# Nanobody replacements against thiamine phosphate synthase

The target was thiamine phosphate synthase from Caulobacteraceae.

Target sequence: MASKSEAEALARAAATLGRRAAREKRDARSADTRLPDLWFVTDPVRTPDPLAVAETLPRGSGVIYRAFGAADAETVGRTLAALARRRGLMLLVGADPVLARRIGAHGVHLPQRLMHLAPRLRARWPQWRLSCAAHDARAVVAAGRLRVDAVLLSPVFPSRSPSATRPLGPLRFASLVALARVPVYALGGVDAITARRLGLTGAVGLAAVDGLTPRASTTRIPAQTEACLSDLL

Starting nanobody, numbered sequentially along the chain: EVQLVESGGGVVQPGGSLRLSCAASGNTIGDYMDYWYRQAAGIERELIASINNKGKPSYVDSVKGRFTISRDNSENTMYLQMNSLRAEDTGLYYCATLLPDLYDYVKVWGQGTLVTVSS

Predicted structure:
Amino acid sequence: MASKSEAEALARAAATLGRRAAREKRDARSADTRLPDLWFVTDPVRTPDPLAVAETLPRGSGVIYRAFGAADAETVGRTLAALARRRGLMLLVGADPVLARRIGAHGVHLPQRLMHLAPRLRARWPQWRLSCAAHDARAVVAAGRLRVDAVLLSPVFPSRSPSATRPLGPLRFASLVALARVPVYALGGVDAITARRLGLTGAVGLAAVDGLTPRASTTRIPAQTEACLSDLL
Amino acid sequence: EVQLVESGGGVVQPGGSLRLSCAASGNTIGDYMDYWYRQAAGIERELIASINNKGKPSYVDSVKGRFTISRDNSENTMYLQMNSLRAEDTGLYYCATLLPDLYDYVKVWGQGTLVTVSS
Repeated sequence: MASKSEAEALARAAATLGRRAAREKRDARSADTRLPDLWFVTDPVRTPDPLAVAETLPRGSGVIYRAFGAADAETVGRTLAALARRRGLMLLVGADPVLARRIGAHGVHLPQRLMHLAPRLRARWPQWRLSCAAHDARAVVAAGRLRVDAVLLSPVFPSRSPSATRPLGPLRFASLVALARVPVYALGGVDAITARRLGLTGAVGLAAVDGLTPRASTTRIPAQTEACLSDLL
Repeated sequence: EVQLVESGGGVVQPGGSLRLSCAASGNTIGDYMDYWYRQAAGIERELIASINNKGKPSYVDSVKGRFTISRDNSENTMYLQMNSLRAEDTGLYYCATLLPDLYDYVKVWGQGTLVTVSS
């Protein structure tokens, strides 16, 4: 969980990476085609209220909504899509192009095991943005061959992902970025502190789950004395 | 390896009730997302209910108000209480649970239990 100031620092770190990447490539990307600097990736356990997190994201940020077939996926998804439109966010749907179409998302995010579907999705919906997950060199190279728009490469740092094993670390992460023919975002254990180690890796931005999720705050401030004591703890 | 086994299916008259159970061989029920699906003859399997790790249930419109998903994490079991059953509820009922798999999630499925609603 992160404080509001930590989430803002992470967003600023992502913007710094994005600006550096644009200068180095002399990228002529227009505002209409620019990918976000920062992605919020939802998780059914770790981000139980994805709408609350999305409300706090800077304009131009992205959301990767992963519903995993929940019965309320379309209802939550339509609310996220409306929020994205209002706040200027890009919305991708994880692994569910039917849901992406129904809610009017900007495209699809593919887990590594489904990356091979990217050419078919591109052919069928050429206007969609496609991102994919990658966890090793083979996947990074494959993503370029399949011409996805972006790769989320993970895990860079130790994280609370249920299946996370060995993090790449910044040096191996950077070597994998050097193999990439498409933009690469850092994911896995990324927060305001660890993001500082990514400045020279070639990443174009950041993605996070926990690093963007606000800590629960006290919902009631008791009488003056009790509130003061809570604040001092 | 996680295995899911459904039970409680059978033949029931319209308006009747059944309670389905889904037992898991591992400690997986309640950790992520848990689901009930059904499949009528000649039709693709359809989602009918889900319950998240905080115990919040969700339903598709066709069963809302009639079916209740629940679970008992200590018994590693989830349930589907089906009331006011109709002929169109006839089908094979499957449970599923979400498991972590290499930085992602996959669903694990049971074998199914048959529910027949007929007079």

All structures and effects described here were predicted by computation and evaluated at the binding interface, not measured.

## CDR1 and the CDR3 position facing the target's arginines

D31R increased predicted affinity over the starting nanobody. Both the aspartate and the arginine only grazed target V45, and binder Y103 lost its packing against target P155, so the contacts did not explain the gain. This mutant became the current lead.

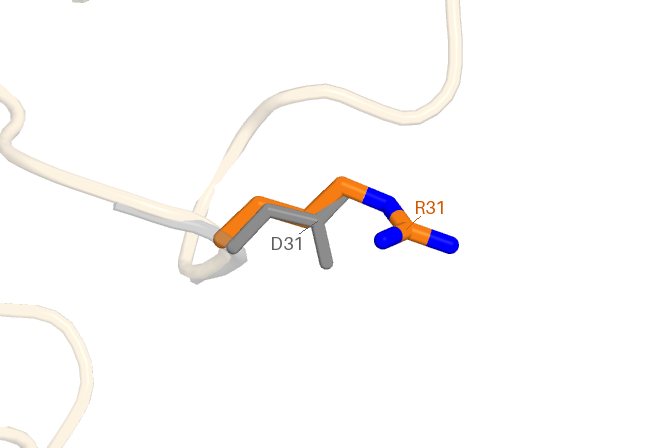
D31R, with the old side chain gray and the new one orange; target residues, blue in close-ups, are too distant to appear here. Here and below, any dashes link polar atoms that lie close in one sampled model; only those that persist from model to model count as bonds in the text.

With D104P, predicted affinity decreased sharply. In the current lead, binder D104 lay in light contact with target R66, F68, P111, R113 and S163, whereas the mutant could not be placed reliably. Proline restricts the backbone and removes an amide hydrogen, which may have distorted CDR3.

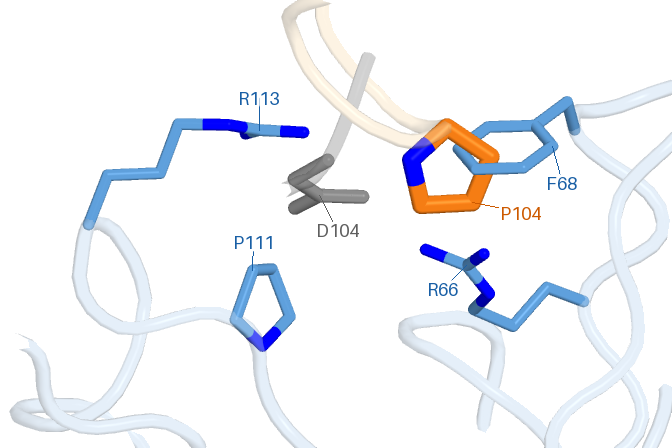
D104P, laid onto the earlier design's pose, with target R66, F68, P111 and R113.

Y32I + D104R was expected to reduce affinity greatly. Binder Y32 had rested against target V45 and P162, and no dependable binding geometry emerged for the mutant. An arginine at 104 might be repelled by target R66 and R113, but the loss of the ring at 32 could also have contributed.

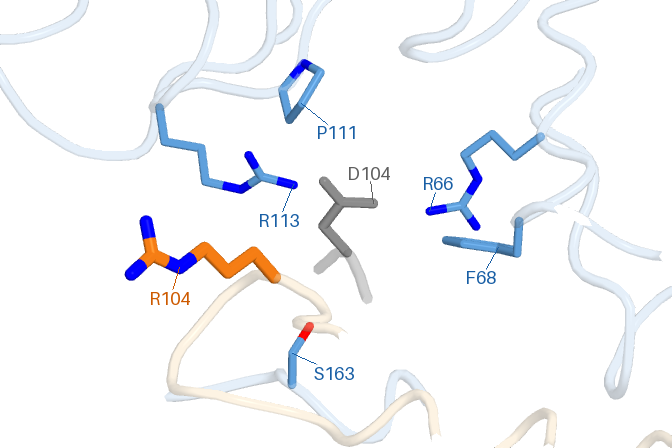
D104R with target R66, F68, P111, R113 and S163.

## Around target H135 and the loop from F68 to D72

S58G + Y103P decreased predicted affinity. Binder S58 had packed against target A71 and D72, while glycine kept only a faint contact with A71. Proline at 103 still met target H135, and binder K56 gained a salt bridge to target D72. Thinner packing at 58 or a constrained CDR3 backbone may have outweighed that bridge.

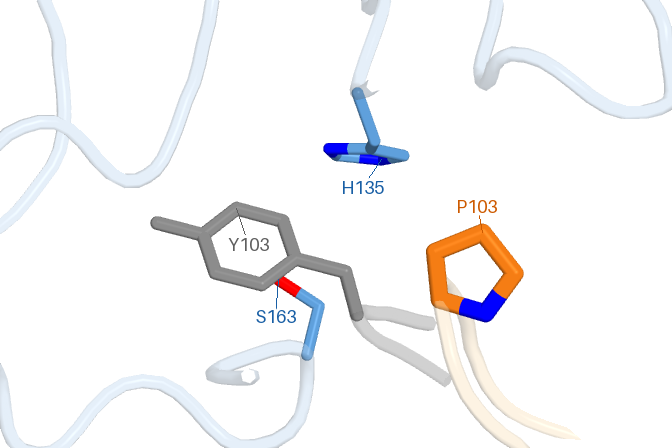
Y103P, with the old binder laid onto the new pose, beside target H135 and S163.

A large drop in predicted affinity followed Y35V + Y103H. Binder Y35 had formed a hydrogen bond to the backbone of target F68, and binder Y103 had leaned on target H135. Valine's side chain cannot make that bond, a plausible cost, but the mutant's placement was uncertain and neither replacement was tested alone.

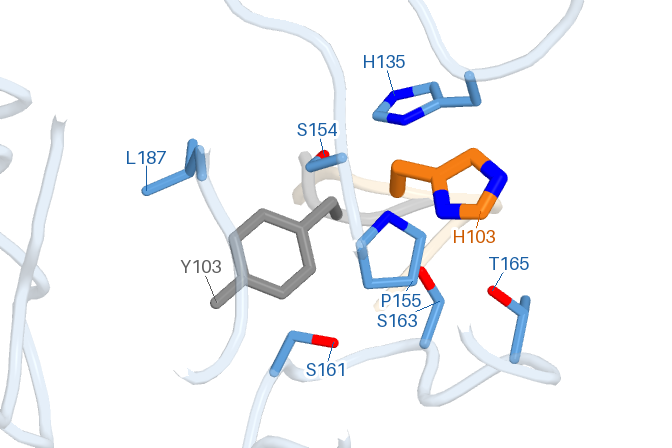
Y103H among target residues including H135, P155, S163 and T165.

L98W + L102T was expected to hurt badly, and gave no trustworthy complex. In the current lead, binder L98 contacted target F68, while binder L102 lay against target T165 and made a backbone hydrogen bond to target S163. Tryptophan may have been too bulky, or the branched threonine may have shifted the loop.

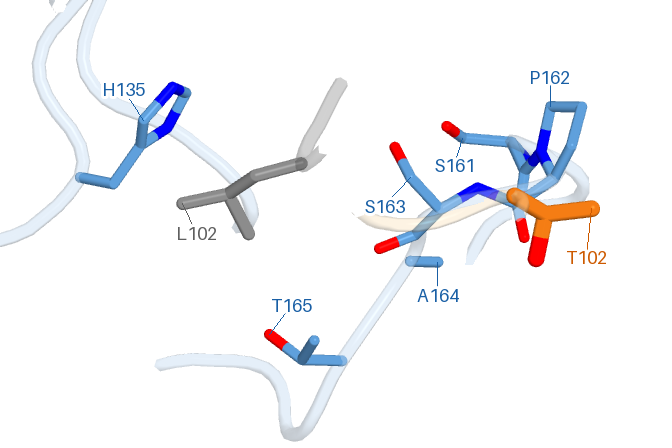
L102T, laid onto the earlier design's pose, with target H135 and S161 through T165.

For Y32F + S50L, predicted affinity fell far below that of the current lead. Binder Y32 had touched target V45 and P162, and binder S50 had hydrogen-bonded to the backbone of target A71. Phenylalanine keeps the ring, whereas leucine trades a small hydroxyl for hydrocarbon bulk. That made S50L the likelier cause on chemical grounds, though there was no reliable structure to check.

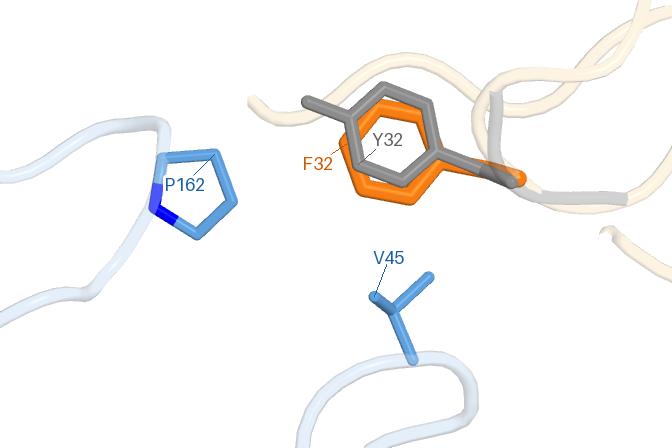
Y32F, laid onto the earlier design's pose, with target V45 and P162.

S58Y + D104Y strongly reduced predicted affinity and left the binding mode unresolved. Binder S58 had sat against target A71 and D72, and binder D104 had been near target R66, F68 and R113. Either site may have lacked room for a large ring.

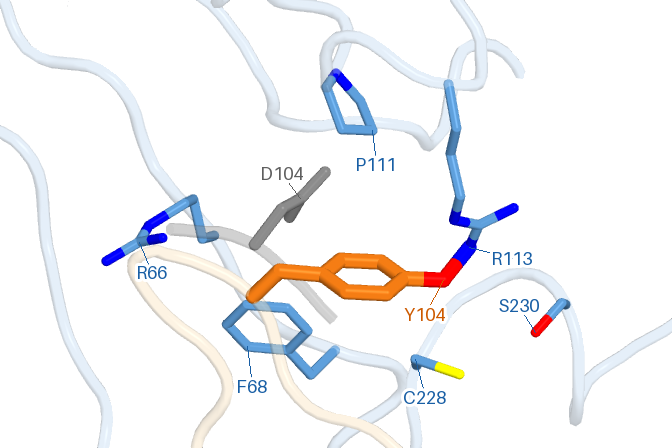
D104Y with target R66, F68, P111, R113, C228 and S230.

S58A + D101S was expected to enhance affinity. Alanine preserved the packing against target A71 and D72, suggesting that binder position 58 did not need a hydroxyl. Serine at 101, like the aspartate, only skimmed target S163. These similar contacts did not reveal which replacement helped. Both were carried forward with D31R as the current lead.

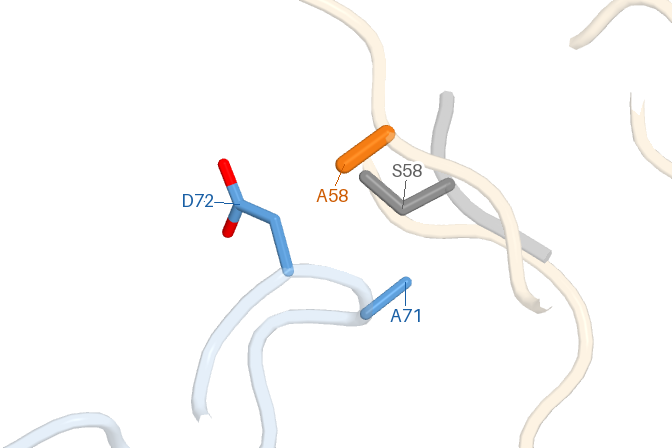
S58A beside target A71 and D72.

## The target loops around V45 and S163

Predicted affinity decreased steeply with Y32V + Y105K. Binder Y105 had hydrogen-bonded to target D43 and nestled among D43, P44, F68 and P162, with binder Y32 against target V45 and P162. The mutant found no convincing position. Lysine could in principle pair with target D43, but removing both rings probably cost too much packing on this largely nonpolar patch.

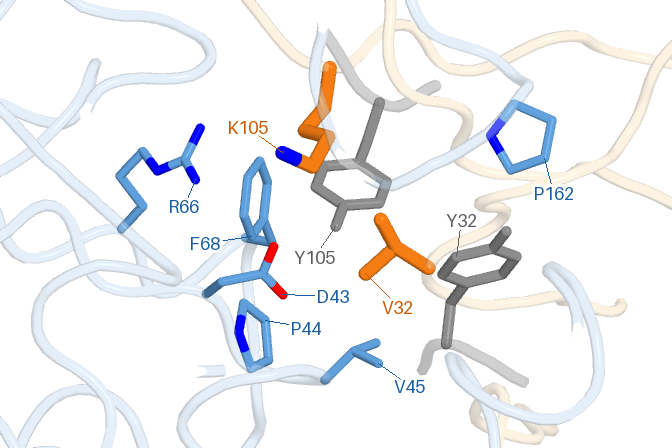
Y32V + Y105K with target D43, P44, V45, R66, F68 and P162.

D34N + L102E produced a large increase in predicted affinity. Binder position 34 had no consistent target contact before or after. E102 kept the leucine's contact with target T165 and regained the backbone hydrogen bond to target S163, which the current lead lacked. Elsewhere, binder K56 formed a salt bridge to target D72, and binder L98 and D104 gained packing against target P44 and F68, respectively. Such scattered changes suggested that the loops had settled differently, though neither replacement could be credited alone. Both joined the current lead.

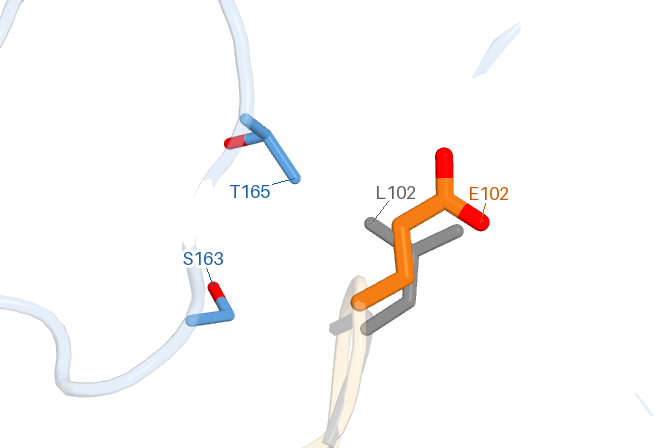
L102E beside target S163 and T165.

M33F was expected to reduce affinity substantially. Phenylalanine retained the methionine's contact with target A70 and also reached target P44. However, the salt bridge from binder K56 to target D72 disappeared, as did the packing of binder D104 against target F68 and of binder Y105 against target V45. The rigid ring may have gained its local contact by nudging the rest of the interface out of place.

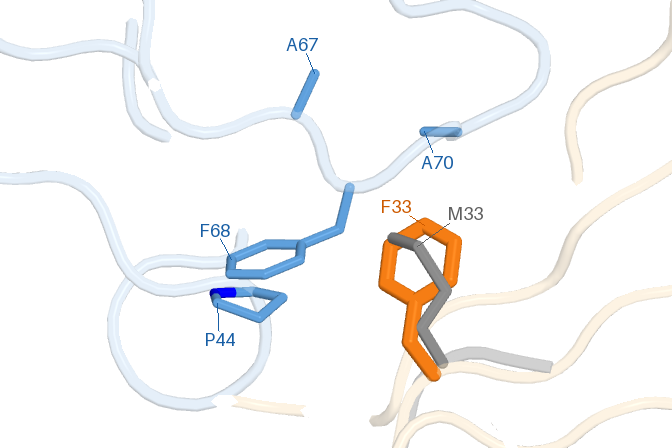
M33F with target P44, A67, F68 and A70.

K54D + Y105N lowered predicted affinity by a wide margin, with no credible arrangement of the complex. Binder K54 had contacted target P48, while binder Y105 had spanned target D43, P44, V45, F68 and P162. Asparagine can form hydrogen bonds but probably could not fill the tyrosine's space. The charge reversal at 54 remained another possible cause.

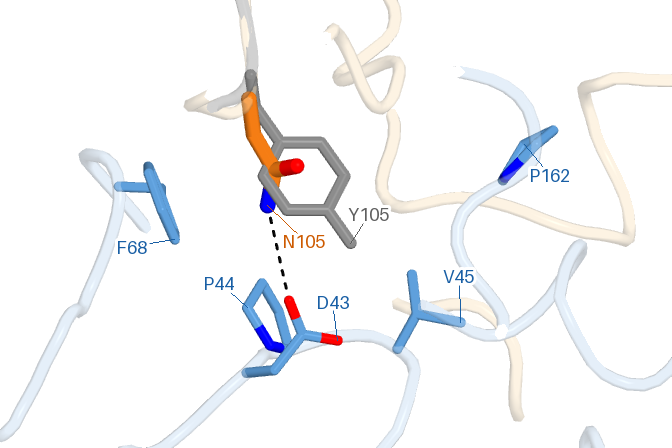
Y105N with target D43, P44, V45, F68 and P162.

## Contacts with target R66, T165 and P48

E102G + D104R was expected to hurt severely. Binder E102 had engaged target S163 and T165, and binder D104 had formed a salt bridge with target R66 while touching F68. The mutant's contacts were too uncertain to read. Glycine may have loosened CDR3, and arginine would again have brought bulk and positive charge toward the target's arginines.

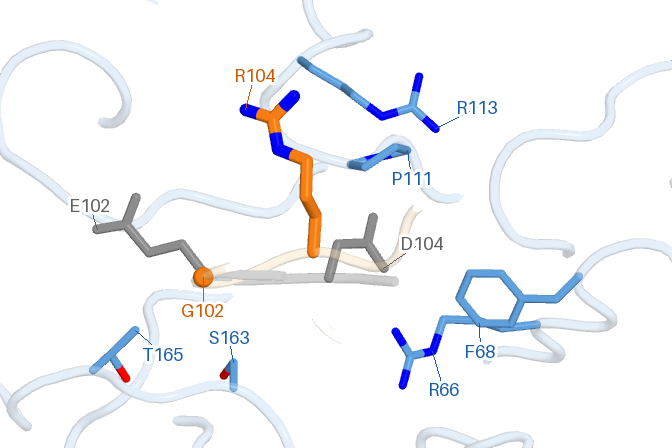
E102G + D104R, laid onto the earlier design's pose, with target R66, F68, P111, R113, S163 and T165.

K54V left predicted affinity essentially unchanged. Valine rested against target P48 as lysine had, suggesting that this contact relied on hydrocarbon surface more than on charge. The current lead kept K54.

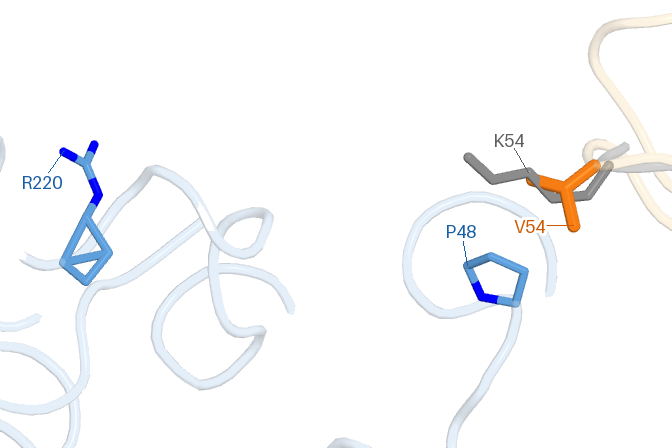
K54V with target P48 and R220.

D104S made little difference to predicted affinity. Serine gave up the salt bridge to target R66 and only brushed target F68 and S163. The bridge therefore seemed dispensable, and the earlier losses involving position 104 more likely reflected the incoming residues or their partner replacements than the missing acid. D104 was retained.

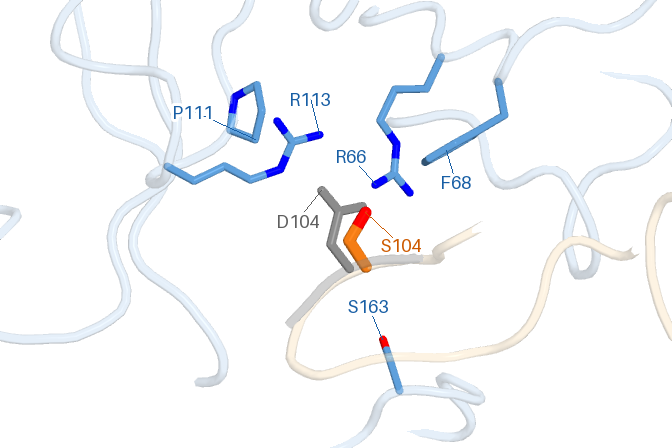
D104S with target R66, F68, P111, R113 and S163.

## The whole interface

The best design overall carried D31R + D34N + S58A + D101S + L102E. Its predicted affinity was far higher than that of the starting nanobody, and its interface was modelled with confidence.

Final sequence: EVQLVESGGGVVQPGGSLRLSCAASGNTIGRYMNYWYRQAAGIERELIASINNKGKPAYVDSVKGRFTISRDNSENTMYLQMNSLRAEDTGLYYCATLLPSEYDYVKVWGQGTLVTVSS

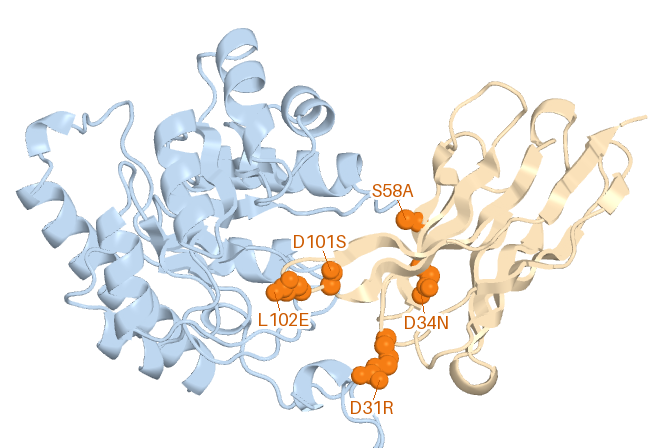
The final complex, with the target pale blue, the binder pale orange and side chains that differ from the start as orange spheres.

The predictions favored a binder that covered the target's loops with nonpolar side chains and hydrogen-bonded to their backbone. In CDR3, this meant tyrosine at 105 among target D43, P44, V45, F68 and P162, leucine at 98 against target P44 and F68, and tyrosine at 103 beside target H135. Binder Y35 and S50 supplied hydroxyls to the backbone of target F68 and A71. Each of these positions was changed only alongside another, so its individual importance remained an inference.

Around them, the predictions preferred flexible methionine at binder position 33, arginine at 31, small A58 together with S101, and N34 together with E102. Lysine or valine served at 54, and a small polar residue, aspartate or serine, at 104. They argued most directly against phenylalanine at 33 and proline at 104. Paired replacements also cautioned against added bulk at 50, 58, 98 or 104, and against removing the aromatic rings at 32, 35, 103 or 105.